A histidine stood midway along the helical site on this target, a phasin domain-containing protein, offering a ring that can both pack against nonpolar side chains and form hydrogen bonds. An 85-residue minibinder was modelled against this site and altered one swap at a time. Nothing here was measured in an experiment: structures and binding effects alike were computed.

Target sequence: MIDTTTIKQLVNDYGAKKLEVLVSHAETADLARANKLTNYALVGNLKGVALEAEALRISAKFLGMQRVANRATELLRLTELENKGQAFLNCQAIANLVATEINQDFKAVYEAVSI

Starting binder sequence: MLKKSINKKEMERLLKKLRKKLKPILDVFEPLSDELNPVEAGLKKDPGSKKLLRERREIQRKMDKVYIPFLRVAKQSEEVKDAYN

The two are predicted to dock like this:
């Protein structure tokens, strides 16, 4: 789910070309983060999950990718729980959702920038 | 943050300052993207080219360095919006 008002304001502020360049690099970085999130969650590295989730949340919120931002926010909350065992399992589930969803969300961002 | 709220005019002023900080960051991204495009096109034709793979890695490394300050400005923009709400 994409906040198209956010995208339209960014296009108005910076122009479509500069925004497309930013989005292209953000996509590369955030796809790599999604992969790191899956790997960190699998091995139980909650510090790694928190680091990557914070960067993902910031990028996603800036670009209007609300679903990805919500996933990242939930990951951050889970990394702070006292029950580390349940936190690991829930982080794995959320990281997998990010990995399956993020490509579609970036596709929607590119479409919004083009219109 | 010591104060949790700001009015709409102050929010707009702070966001305008942050947009000005972001513009030079985006100006660095654009020529790096222009350098990357022919390297990507060449890799479509020759995916195993060690020269082109090294060039792509170097350009992406430069873009990663510029992305760090972008994320800092993006977080500051969020904090300004949160202070209004």
């Amino acid at each position: 789910m994409i906040d198209t008002t956010t995208i339209k304001q960014l296009v108005n502020d910076y122009g479509a070309k500069k925004l497309e360049v930013l989005v292209s690099h953000a996509e590369t970085a955030d796809l790599a983060r999604a992969n790191k999130l899956t790997n960190y969650a699998l091995v139980g590295n909650l510090k790694g999950v928190a680091l990557e989730a914070e960067a993902l949340r910031i990028s996603a919120k800036f670009l209007g990718m609300q679903r990805v931002a919500n996933r990242a926010t939930e990951l951050l909350r889970l990394t702070e729980l006292e029950n580390k065992g349940q936190a690991f399992l829930n982080c794995q589930a959320i990281a997998n959702l990010v990995a399956t969803e993020i490509n579609q969300d970036f596709k929607a961002v590119y479409e919004a920038v083009s219109i | 943050m010591l104060k949790k709220s700001i009015n709409k005019k102050e929010m707009e002023r702070l966001l305008k300052k942050l947009r000005k900080k972001l513009k030079p960051i985006l100006d660095v991204f654009e020529p790096l993207s222009d350098e990357l495009n022919p390297v990507e096109a060449g890799l479509k034709k020759d995916p195993g080219s060690k020269k082109l793979l090294r060039e792509r890695r170097e350009i992406q490394r430069k873009m990663d360095k510029v992305y760090i300050p972008f994320l800092r400005v993006a977080k500051q923009s969020e904090e300004v919006k949160d202070a209004y709400n």

The binder presented two helices. Helix 1 ran along the target from Asp13 and Tyr14, past Lys17 and Lys18, to the histidine, His25. Helix 2 also met His25, then continued across target Ile58 and Phe62 to Arg57 and Lys61. Each mutant was made from, and compared with, the current lead, which at first was the starting design.

The Glu78→Gln mutant ranked worse than the starting design and was set aside. In helix 2, the glutamate had formed salt bridges with target Arg57 and Lys61. Glutamine, similar in shape but uncharged, still rested against Lys61, but it gave up the salt bridges and gained nothing in return, which probably accounted for the decline.

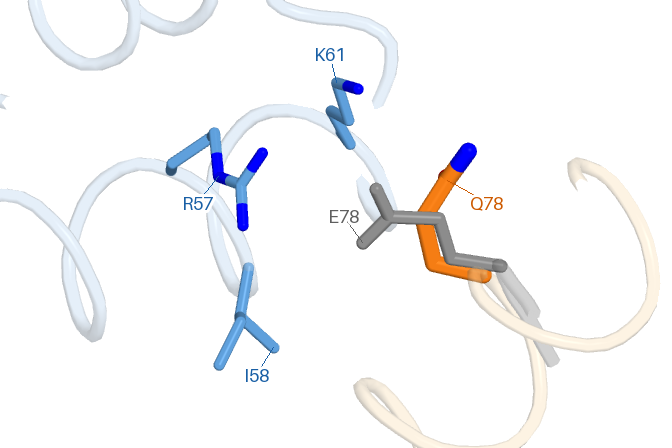
Binder Glu78→Gln, with the old side chain in gray, the new one in orange, and target Arg57, Ile58 and Lys61 in blue. Dashes in these pictures mark polar contacts in a single prediction; the discussion ignores those that don't recur across predictions.

Glu30→Asp, in helix 1, was predicted to be strongly deleterious. The glutamate had lain against target Lys17 and paired with the charges of Lys17 and Lys18. Aspartate keeps the negative charge on a shorter side chain, so reach may have been the problem. The mutant could not be placed reliably on the target, however, leaving that explanation uncertain.

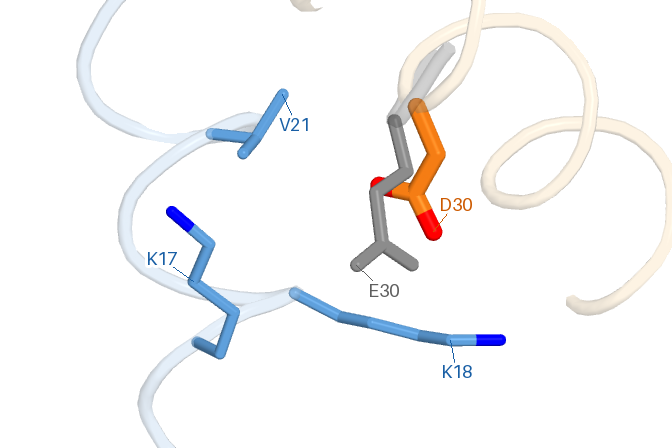
Binder Glu30→Asp beside target Lys17, Lys18 and Val21.

Leu26→Gln was expected to reduce affinity sharply. The leucine, in helix 1, had nestled against target Tyr14 and Leu22, whereas glutamine only grazed Tyr14. Binder Arg19 also lost its hold on target Asp13 and Tyr14, and new packing by binder Phe29 and Asp64 did not compensate. A polar amide seemed poorly suited to this hydrophobic patch.

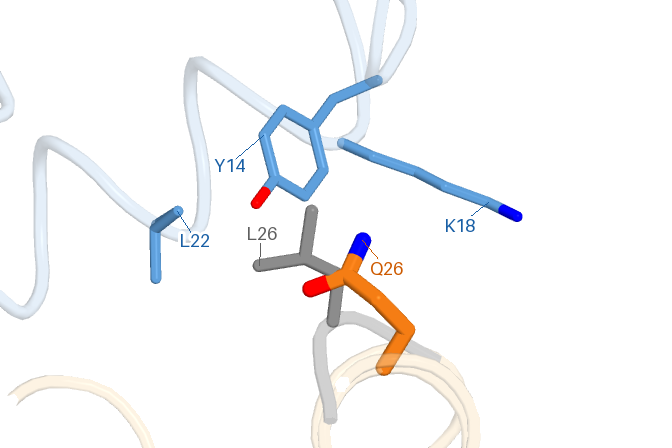
Binder Leu26→Gln with target Tyr14, Lys18 and Leu22.

Lys23→Ile was predicted to be beneficial, and this mutant became the current lead. The lysine had made no lasting contact with the target, but isoleucine packed against target Tyr14, joining its helix 1 neighbors Arg19, Leu22 and Leu26. The branched hydrocarbon probably extended the nonpolar cover over the tyrosine ring. Ile23 was carried into the mutants that followed.

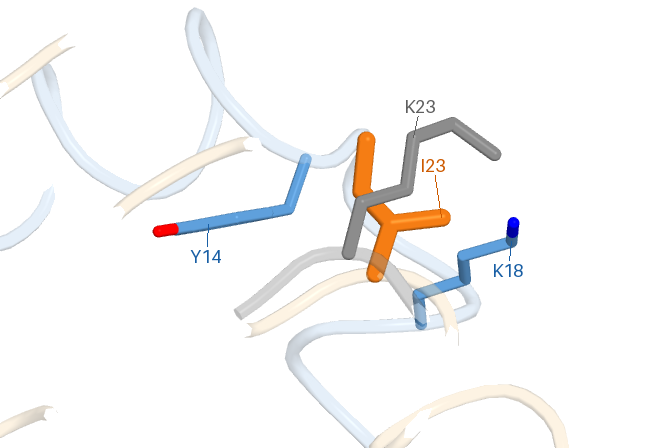
Binder Lys23→Ile near target Tyr14 and Lys18.

With Arg19→Phe, the design ranked far worse than the new lead. Phenylalanine preserved the packing of this helix 1 position against target Asp13 and Tyr14, but could not reproduce the salt bridge from arginine to Asp13. The comparison suggested that the charge pair mattered and that bulk alone was no substitute.

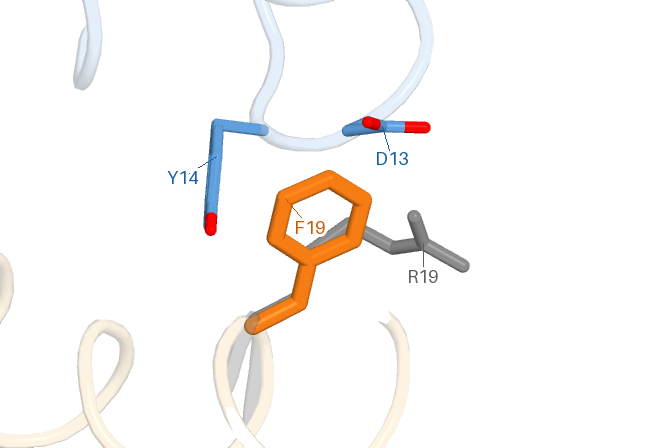
Binder Arg19→Phe alongside target Asp13 and Tyr14.

The Ile23→Tyr swap was expected to reduce affinity greatly, so isoleucine stayed. Tyrosine still met target Tyr14 and added a hydrogen bond to the backbone of target Asp13. Elsewhere, binder Phe29 reached target Leu22, and binder Tyr67 hydrogen-bonded to target Asp30. These apparent gains did not explain the outcome, a reminder that added contacts need not make a better design.

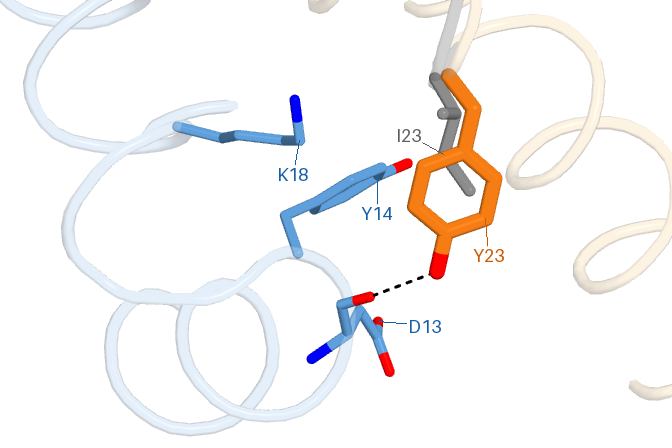
Binder Ile23→Tyr with target Asp13, Tyr14 and Lys18.

In helix 2, Ala74→Phe ranked far worse. Alanine had sat against target Phe62, and the larger ring touched both Phe62 and Lys61. Helix 1 changed too: although binder Phe29 gained packing, binder Leu22 parted from target Phe62, and binder Arg19 no longer packed against target Asp13 and Tyr14. The ring may have acted as a wedge where a methyl group had allowed close approach.

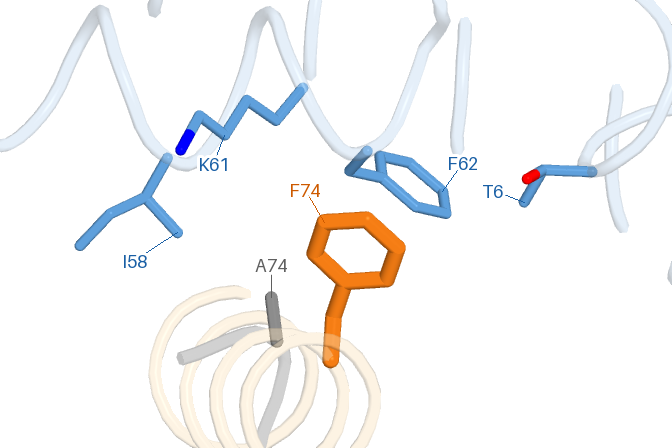
Binder Ala74→Phe among target Thr6, Ile58, Lys61 and Phe62.

Asp27→Trp was predicted to be highly deleterious. The aspartate, in helix 1, had formed a salt bridge with target Lys18, while tryptophan found no stable partner on the target. Binder Phe29 picked up a contact with target Leu22, but this apparently could not repay the loss of a complementary charge beside the lysine.

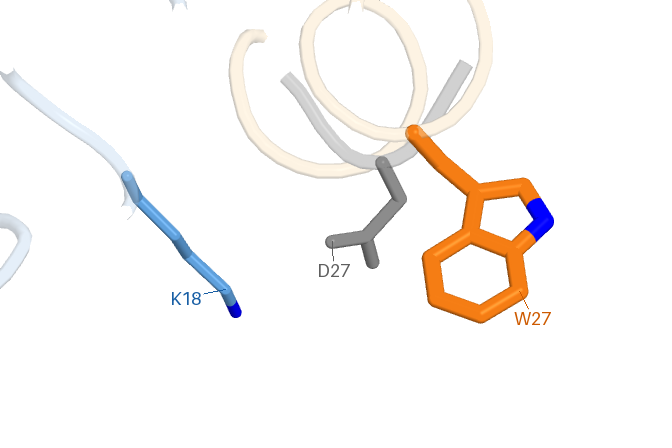
Binder Asp27→Trp next to target Lys18.

The Met63→Ala mutant ranked worse than the current lead. Both residues touched target His25 from helix 2, so no partner was lost outright. The long, flexible methionine plausibly covered more of the imidazole ring than a methyl group could.

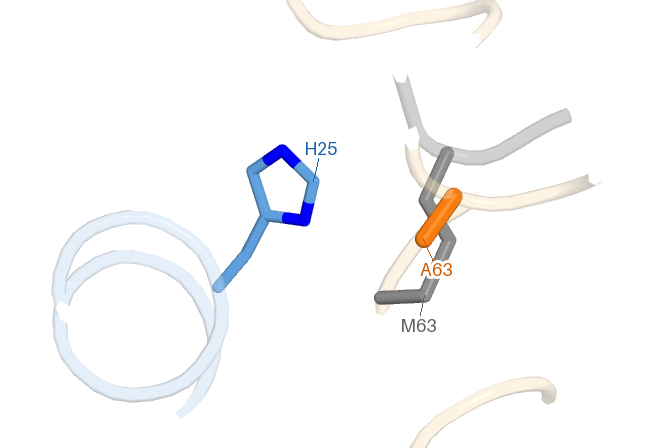
Binder Met63→Ala and target His25.

For Phe29→Ser, a large reduction in affinity was expected. The phenylalanine had leaned on target His25 from helix 1. Serine remained in contact and added a hydrogen bond to it, while binder Gln60, Val66 and Tyr67 made new contacts with target Thr28, His25 and Asp30, respectively. The contacts alone did not account for the result, but a small hydroxyl probably could not replace the nonpolar surface of the ring.

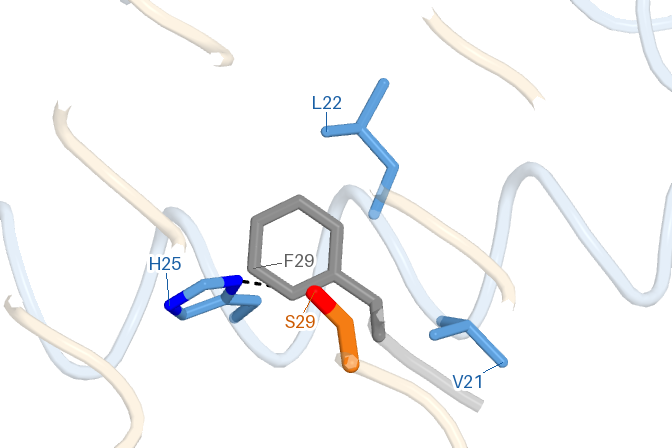
Binder Phe29→Ser with target Val21, Leu22 and His25.

At the same position, Phe29→Leu was predicted to be roughly neutral, and the lead kept its phenylalanine. Leucine packed against target His25 as the ring had done. Taken with the serine mutant, this suggested that the position needed a sizeable hydrophobic side chain, though not necessarily an aromatic one.

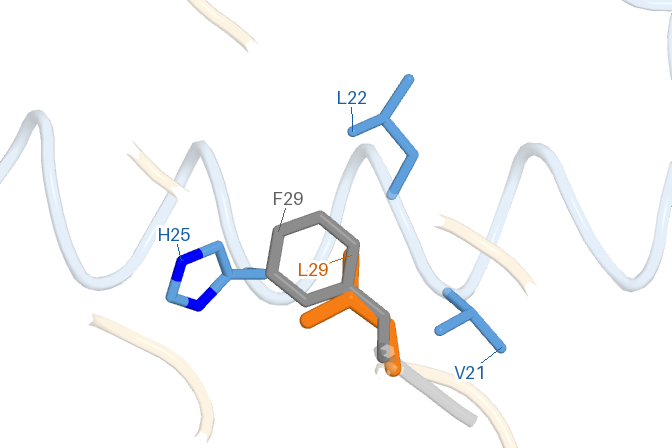
Binder Phe29→Leu beside target Val21, Leu22 and His25.

Leu26→Asn ranked far worse. In the current lead, the leucine contacted target Tyr14, Lys18 and Leu22. The asparagine mutant yielded no trustworthy arrangement of the complex, so its contacts could not be read. The outcome nevertheless echoed that of glutamine, supporting the inference that this part of helix 1 needed to be nonpolar.

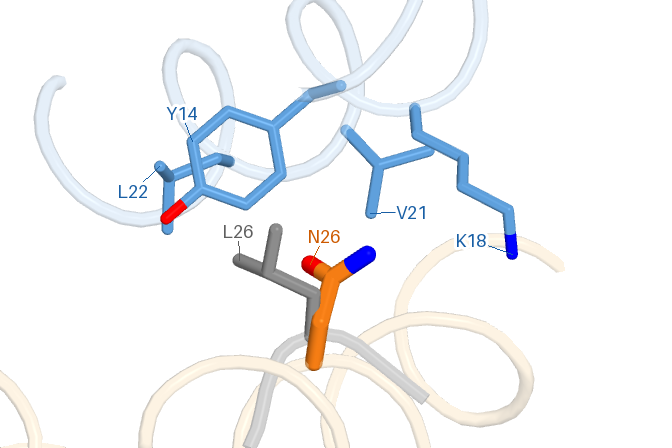
Binder Leu26→Asn among target Tyr14, Lys18, Val21 and Leu22.

Phe70→Ala was predicted to be severely deleterious. From helix 2, the phenylalanine had spanned target Leu22 and Phe62, and alanine kept steady contact with neither. Binder Phe29 and Tyr67 now touched target Leu22, with Tyr67 leaving target Ala29. Removing the ring probably opened a gap in the hydrophobic center of the interface that these neighbors could not fill.

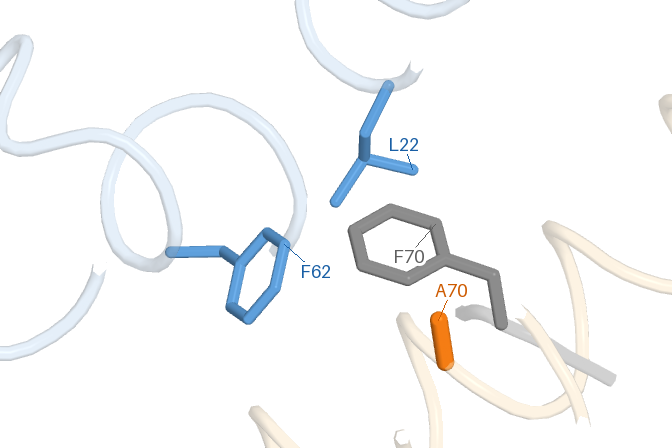
Binder Phe70→Ala with target Leu22 and Phe62.

The Gln60→Met mutant ranked about level with the current lead and was not adopted. Glutamine, in helix 2, had only brushed target Thr28. Methionine settled against both Thr28 and His25, and binder Phe29 gained contact with target Leu22. The extra packing brought no clear advantage, perhaps because position 60 lay at the rim of the interface.

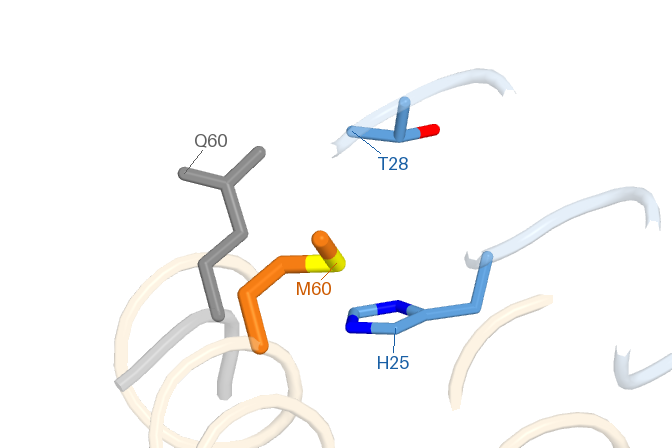
Binder Gln60→Met near target His25 and Thr28.

Phe70→Tyr was expected to reduce affinity substantially. The ring still lay against target Leu22 and Phe62, but farther along helix 2, binder Lys75 lost its salt bridge to target Glu54, and binder Glu78 lost those to Arg57 and Lys61. In exchange, binder Ser77 met target Phe62 and binder Asp82 paired with Lys61. The added hydroxyl may have been hard to accommodate in nonpolar surroundings, shifting the way the helix sat.

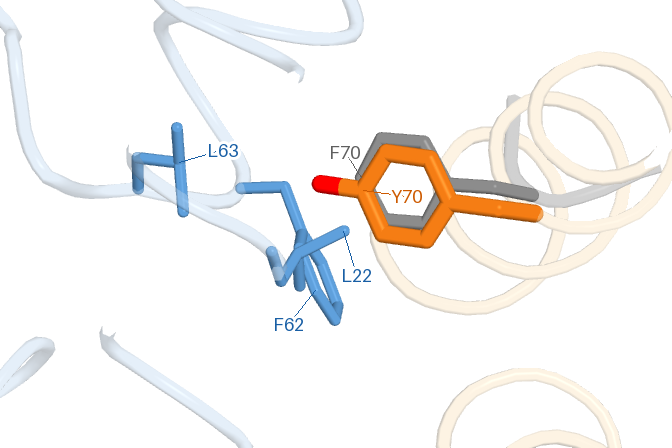
Binder Phe70→Tyr beside target Leu22, Phe62 and Leu63.

Glu78→Asn was expected to enhance affinity, and the mutant became the current lead. Asparagine surrendered the salt bridges to target Arg57 and Lys61, but stayed against Lys61 and hydrogen-bonded to the backbone of target Ile58 and Phe62. Binder Ser77 gained packing with Phe62 and binder Asp82 formed a salt bridge with Lys61, while binder Tyr67 lost its hydrogen bond to target Ser59. Since glutamine had made no such backbone bonds, the shorter amide probably offered a more suitable geometry.

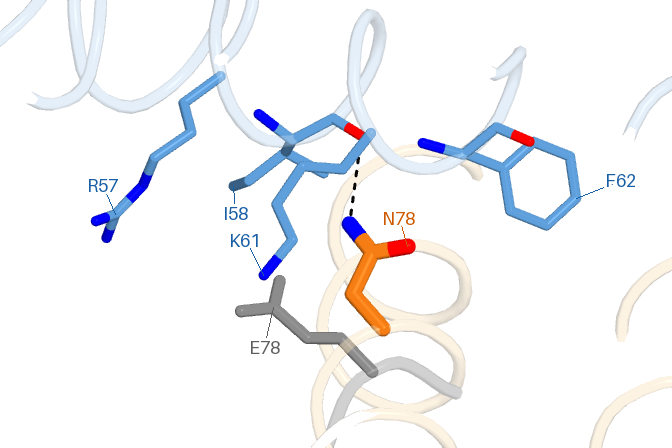
Binder Glu78→Asn with target Arg57, Ile58, Lys61 and Phe62.

The best design overall was therefore Lys23→Ile/Glu78→Asn. It ranked far better than the starting design, and its interface was predicted with confidence.

Final binder sequence: MLKKSINKKEMERLLKKLRKKLIPILDVFEPLSDELNPVEAGLKKDPGSKKLLRERREIQRKMDKVYIPFLRVAKQSNEVKDAYN

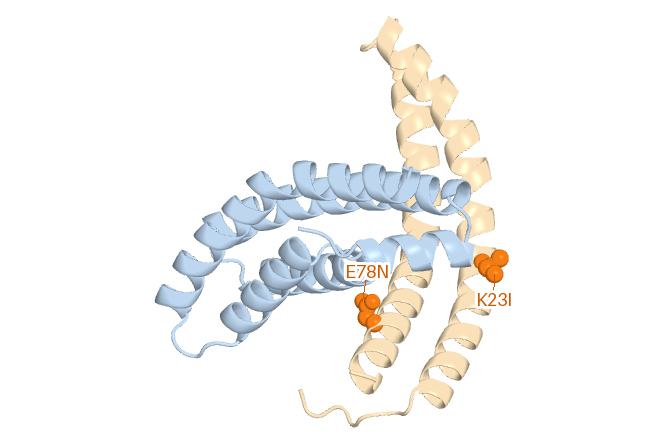
The final complex, with the target in pale blue, the binder in pale orange, and the side chains introduced by Lys23→Ile/Glu78→Asn as orange spheres.

Against this target, the predictions favored a closely fitted hydrophobic center over Tyr14, Leu22 and Phe62. The binder supplied it with aliphatic side chains at positions 22, 23 and 26, an unsubstituted phenyl ring at 70 and a small alanine at 74. Around target His25, they favored substantial nonpolar side chains, with phenylalanine or leucine at binder position 29 and methionine over alanine at 63. Binder Asp64, Tyr67, Leu71 and Lys75 also lined the interface, but were never varied.

Around that center, the predictions favored matched charges, with binder Arg19 facing target Asp13, and binder Asp27 and the full-length Glu30 facing target Lys18. At binder position 78, an asparagine able to bond to the target backbone was preferred to glutamate, and glutamate to glutamine. The swaps to avoid were those that put polar residues at 26 or 29, shrank or hydroxylated the ring at 70, shortened the acid at 30, or introduced bulky aromatics at 19, 23, 27 or 74.